User: The target is a hemerythrin family protein from Rhodospirillales.

Target sequence: MTPFRWRDNLSLDVPAVDKDHRHLIDLLNRLRYMALAGDDRQAVGDVLWELVQYTAEHFTREEMLMRLSGYPGYKAHRHIHDNLRQRVADLYTEYRRVPATFDVQEFYQFLADWLLMHILGEDMKIKPYVEKLAEARAA

Starting binder: QKSRAKKILELLQSIVRFLEKLKNKKRKLTESEIKSEVKKAAGGGDDDDAEDIVLDIAIDLLELTDGNIPKLAALLKRFISSPEFQEILELQ

A model of the two together, with the target as the first chain:
Amino acid sequence: MTPFRWRDNLSLDVPAVDKDHRHLIDLLNRLRYMALAGDDRQAVGDVLWELVQYTAEHFTREEMLMRLSGYPGYKAHRHIHDNLRQRVADLYTEYRRVPATFDVQEFYQFLADWLLMHILGEDMKIKPYVEKLAEARAA
Amino acid sequence: QKSRAKKILELLQSIVRFLEKLKNKKRKLTESEIKSEVKKAAGGGDDDDAEDIVLDIAIDLLELTDGNIPKLAALLKRFISSPEFQEILELQ
């Protein structure tokens, strides 16, 4: 498992969103470390729940930003978020049912790859609309 | 102008007050109850997207808390007070 590292090309130049993305990356790397170290099931469960909760809160903030900035791709982007909300909730439910057999490494890899591709592929499309909003406010 | 940002914040705060009145109930809050309360607090008149934004936020957090009224009230209060939310709202 390769650690997920913040890089400057992930920045949307929106500090609130960048802070959210950095925090998600930190949570993922904590999960990675626990999977490699063989940490106990309760510690893993606490980080998994924190990931579920923070992911949903972050998506809610990002969706508000999309609405406020007039981003025309809002509906399609929100649909992508709703799909992940459901997938992560289902995986957490599976963990709670059978924690001893839950594949923490597979969960980490899925969400790390998803987040990287989502930031670079989808979130970056929001950036020019936020810039227009910020410019209009300053004028 | 700041009227949309003020409307969003005022509507979210109204939902928090509504939830605090229901805090002792031992039942799940439904999506239709949230929709009704947001529409009532908004006054039902404007073409403004503030109501829709508030509904999206409230429904997302309702789903995250599975309708648990004390958890939703606490989460919504935390959401409103977070620096990340306030920064995004101030882009208005």

Advisor: All structures and outcomes here are computed predictions, and none is measured.

User: What does R to M at binder position 78 do?

Advisor: The mutant ranks far worse than the starting design, which remains the baseline. R78, in helix 4, forms a salt bridge with target E57, whereas uncharged methionine finds no lasting partner. Binder I57 also loses target M64, and binder D60 loses its hydrogen bond to target T60. The charge pair probably helps anchor the helices.

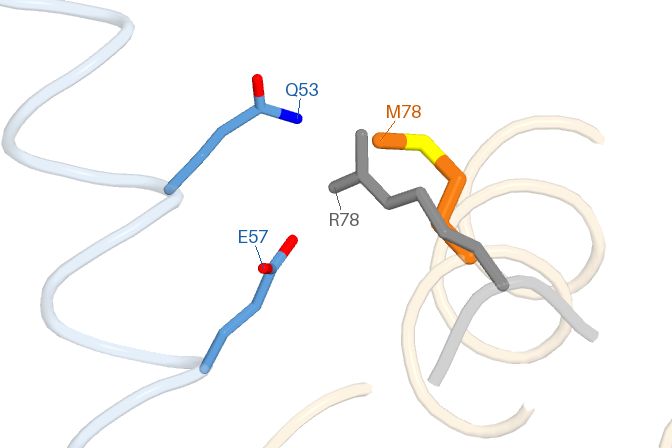
R to M at binder position 78 near target Q53 and E57, with the old side chain gray, the new one orange and target residues blue. The close-ups each come from a single predicted structure, whose polar contacts are dashed; the discussion ignores those that don't recur across predictions.

User: And I to L at position 53?

Advisor: It ranks far worse and is dropped. Both side chains lie against target M64, R67 and L68 from helix 3, so their own contacts don't explain the gap. Elsewhere, binder R4 loses its hydrogen bond to the target L68 backbone and binder I57 leaves target M64. Leucine's different branching may shift the fit.

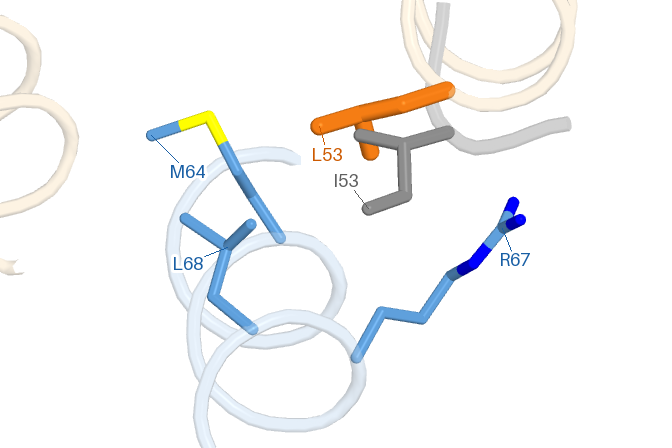
I to L at binder position 53, with target M64, R67 and L68.

User: How about F to G at position 79?

Advisor: This ranks far worse, so phenylalanine stays. Its ring in helix 4 covers target T60 and R61, and with glycine the binder cannot be placed reliably. Glycine removes that surface and tends to loosen helices, either of which could be responsible.

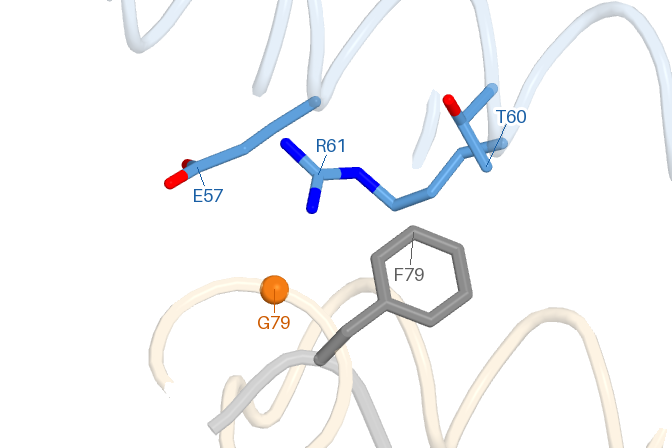
F to G at binder position 79, with target E57, T60 and R61.

User: What happens with L to V at position 91?

Advisor: The mutant ranks worse and is set aside. L91 in helix 5 rests against target L133, and valine reaches both L133 and L65. The extra partner brings no benefit, perhaps because valine is shorter and less suited to a helix.

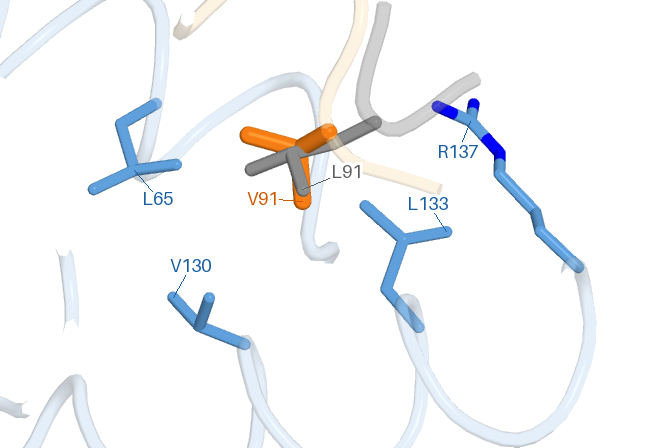
L to V at binder position 91, with target L65, V130, L133 and R137.

User: What about E to Q at position 84?

Advisor: It ranks better and becomes the baseline. Glutamine keeps this helix 5 position against target A16 and R61 and adds hydrogen bonds to target D20 and Y54. Removing a negative charge near D20 plausibly relieves repulsion. Binder E87 also gives up target P15 and gains a salt bridge with target K19.

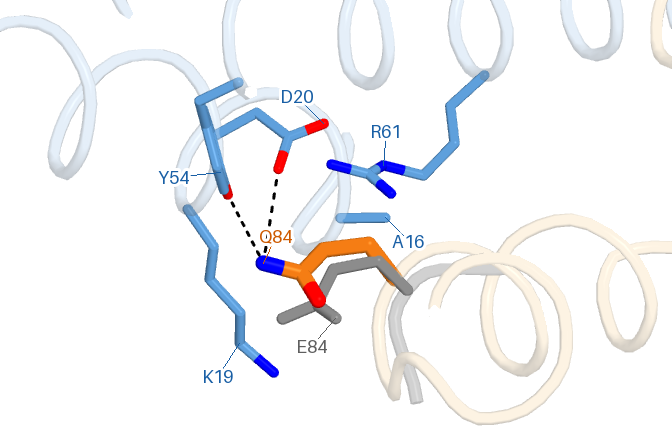
E to Q at binder position 84, with target A16, K19, D20, Y54 and R61.

User: How does E to K at position 87 fare?

Advisor: Worse than the baseline, so glutamate stays. Besides pairing with target K19, E87 touches target A16 and hydrogen-bonds to its backbone. Lysine only grazes target P15 and A16, and its positive charge is probably unwelcome beside K19.

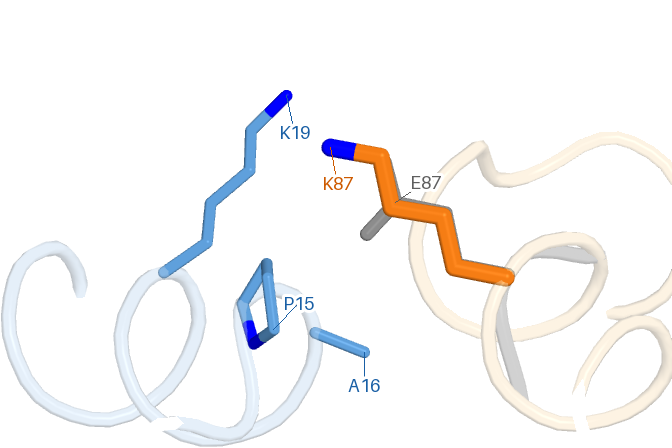
E to K at binder position 87, with target P15, A16 and K19.

User: And L to D at position 64?

Advisor: That substitution ranks far worse and is discarded. Binder L64, in helix 3, sits against target Q53 and A56, while aspartate makes no consistent contact. The hydrogen bond from binder D60 to target T60 goes too. A short, charged group likely cannot replace leucine's nonpolar surface.

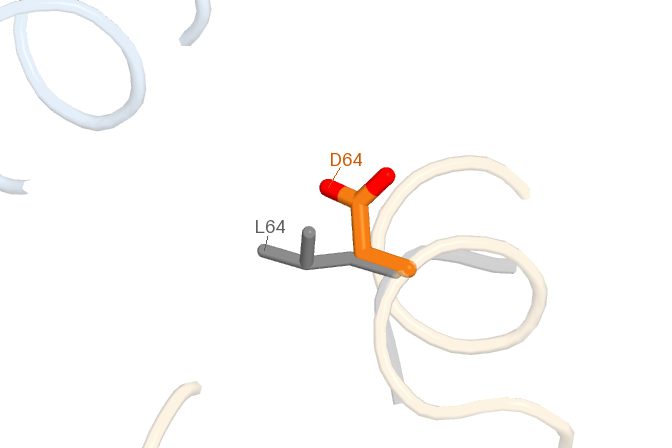
L to D at binder position 64, with the old binder overlaid on the new pose.

User: What does R to M at position 4 do?

Advisor: The ranking is about the same, and the baseline stands. R4 in helix 1 leans on target L68 and hydrogen-bonds to its backbone, whereas methionine only brushes it. Binder I57 also loses target M64. These contacts appear dispensable, so their loss alone is unlikely to explain the result at position 53.

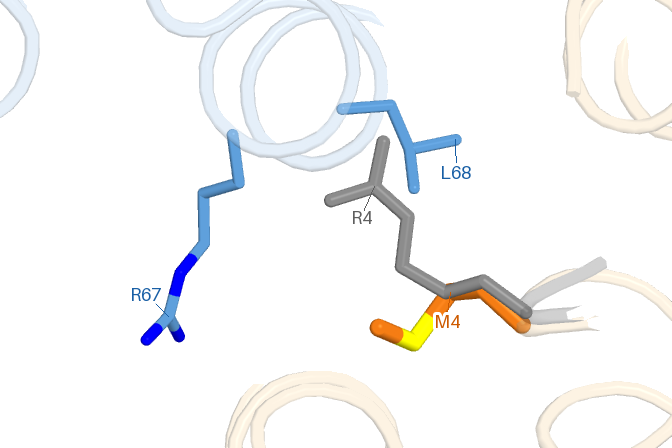
R to M at binder position 4, with target R67 and L68.

User: How about D to L at position 49?

Advisor: This mutant ranks better and takes over as the baseline. Aspartate in helix 3 hardly reaches target R67, but leucine settles against it. Arginine's long hydrocarbon stem can support a nonpolar neighbor, which may explain the gain. It comes even though binder R4 leaves target L68 and binder I57 leaves target M64.

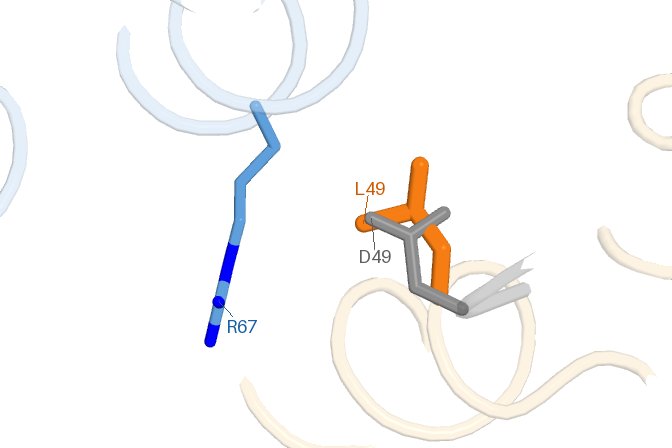
D to L at binder position 49, with target R67.

User: And D to L at position 56?

Advisor: It ranks about level with the baseline and is not kept. D56 in helix 3 has a salt bridge with target R67 and a hydrogen bond to target Y74. Leucine instead lies against target E63 and Y74, while binder D52 takes over the bridge to R67, possibly offsetting the loss.

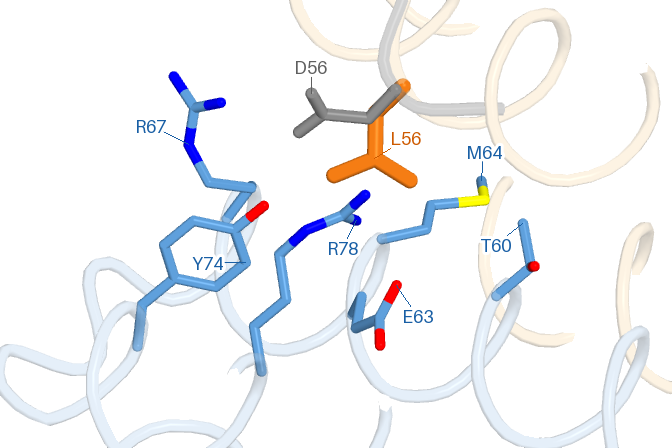
D to L at binder position 56, with target E63, R67 and Y74 among the residues drawn.

User: What about L to I at position 75?

Advisor: The ranking hardly moves, so leucine stays. Either residue meets target Q53 and E57 from helix 4, and binder R4 regains target L68. This site seems to tolerate either branching pattern.

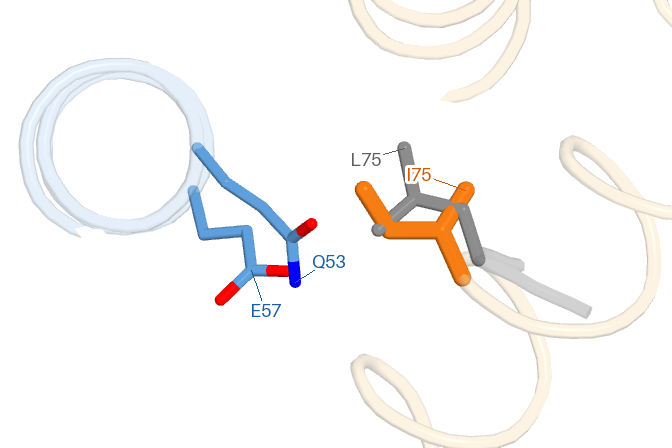
L to I at binder position 75, with target Q53 and E57.

User: What if I to T at position 57, D to F at 60, I to Q at 88 and L to M at 91 come together?

Advisor: The combination ranks far worse and is dropped. No dependable binding arrangement emerges. In the baseline, binder I57 touches target T60, and binder D60 bridges to target R78 and R85. Binder I88 nestles among target A16, R61, M64 and L65, and binder L91 meets target L133. Removing D60's charge or making I88 polar could each be costly, but no substitution is isolated.

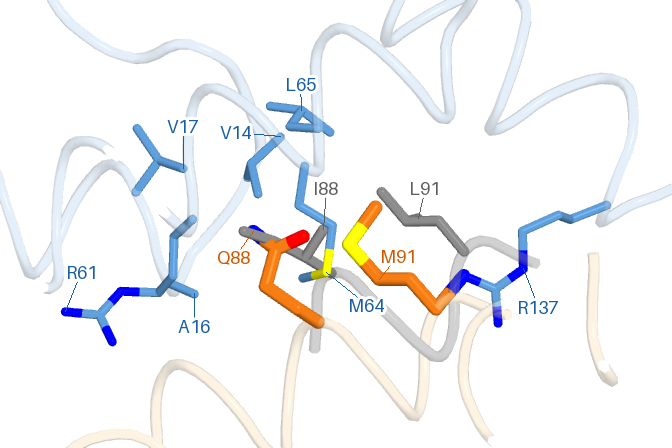
I to Q at binder position 88 and L to M at 91, with target residues including A16, R61, M64 and L65.

User: And L to I at position 75, R to K at 78, S to T at 82 and F to W at 85?

Advisor: Together they rank far worse, leaving the baseline unchanged. The binder's placement becomes uncertain. In the baseline, binder R78 bridges to target E50 and E57, loop residue S82 skims target R61, and binder F85 contacts target M64. Isoleucine at 75 is tolerated alone, so suspicion falls on the others or the combination. Lysine may not span both glutamates, or tryptophan may be too bulky.

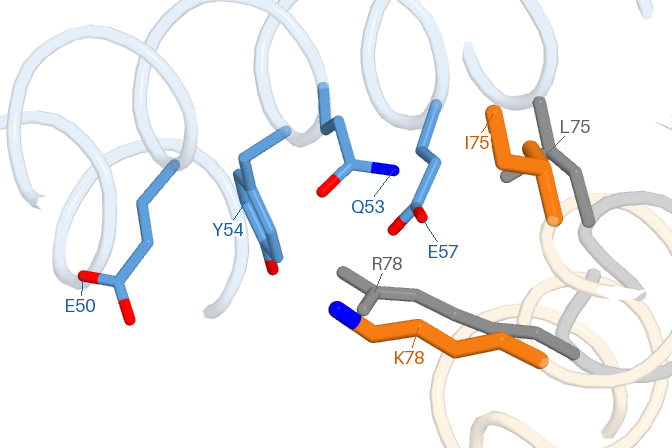
R to K at binder position 78 and L to I at 75, with target E50, Q53, Y54 and E57.

User: What does D to Y at position 56 do?

Advisor: It ranks far worse, and aspartate stays. Tyrosine exchanges the links to target R67 and Y74 for contacts with target E63 and R78, including a hydrogen bond to the latter. Unlike with leucine, no replacement bridge to R67 appears. That or the ring's bulk may outweigh new hydrogen bonds from the binder's tail to target R137.

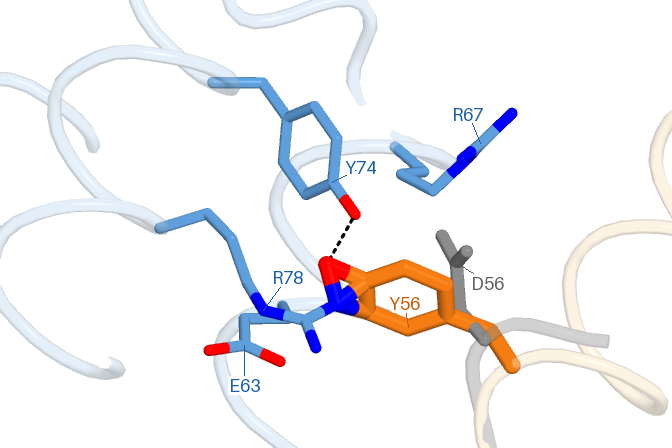
D to Y at binder position 56, with target E63, R67, Y74 and R78.

User: How about Q to W at position 92?

Advisor: The mutant ranks worse and is not adopted. The terminal glutamine touches target L68, while tryptophan spreads across target L65, L68, S69 and L133 and hydrogen-bonds to the L68 backbone. However, binder L91 loses target L133 and binder E87 no longer rests against target A16, suggesting that the ring displaces helix 5.

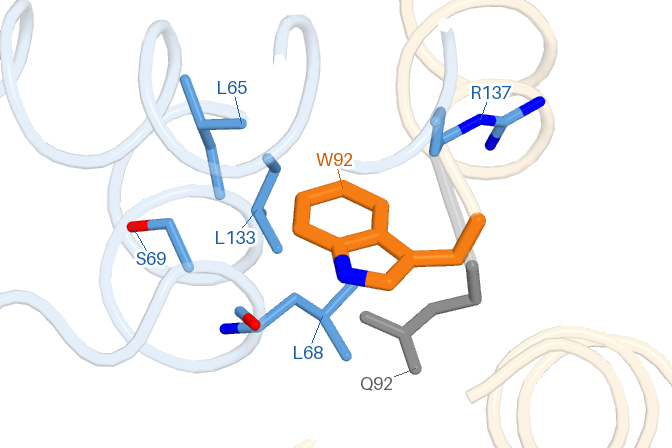
Q to W at binder position 92, with target L65, L68, S69, L133 and R137.

User: What about L to F at position 61, E to K at 63, Q to P at 84 and E to D at 87?

Advisor: This set ranks better and becomes the baseline. In helix 3, binder L61 only skims target T60, whereas phenylalanine lies against target E57 and T60. Binder position 63 stays clear of the target either way. Proline at 84 trades glutamine's hydrogen bonds for contact with target D20, still touching A16 and R61, and may suit the start of helix 5. Binder D87 keeps the target K19 bridge and A16 backbone bond and reaches P15. No single substitution can be credited.

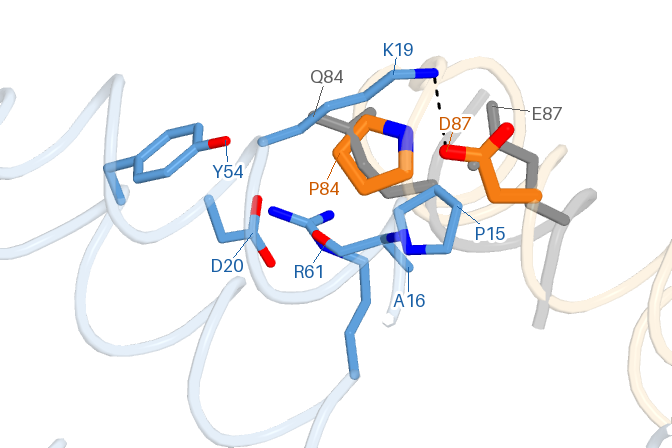
Q to P at binder position 84 and E to D at 87, with target P15, A16, K19, D20, Y54 and R61.

User: Which design is best overall?

Advisor: That last mutant, which ranks far better than the start and has a confidently predicted interface. It carries L49, F61, K63, P84 and D87.

Final binder: QKSRAKKILELLQSIVRFLEKLKNKKRKLTESEIKSEVKKAAGGGDDDLAEDIVLDIAIDFLKLTDGNIPKLAALLKRFISSPPFQDILELQ

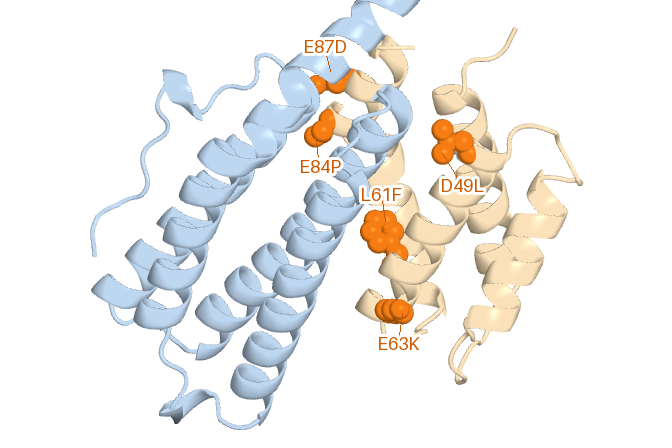
The final complex, with the target pale blue, the binder pale orange and side chains that differ from the start as orange spheres.

User: What does this target want from a binder?

Advisor: The predictions favor nonpolar contacts along the target's helices, flanked by matched charges. On the binder, that means arginine at 78 for target E50 and E57, an acid at 87 for target K19, and an acidic partner for target R67, normally D56. Binder D60 pairs with target R78 and R85, though it is never changed alone.

The favored nonpolar binder residues are I53 and L49 near target R67, L64 near target Q53, F79 over target T60 and R61, and leucine over valine at 91. Binder F61, F85 and I88 also line the modelled interface, without individual tests. Position 84 does better uncharged beside target D20, while positions 4 and 75 tolerate the substitutions tried.

The predictions argue against a charge at binder position 64, glycine at 79, methionine at 78, lysine at 87, leucine at 53 and large rings at 56 or 92, even where those rings add contacts.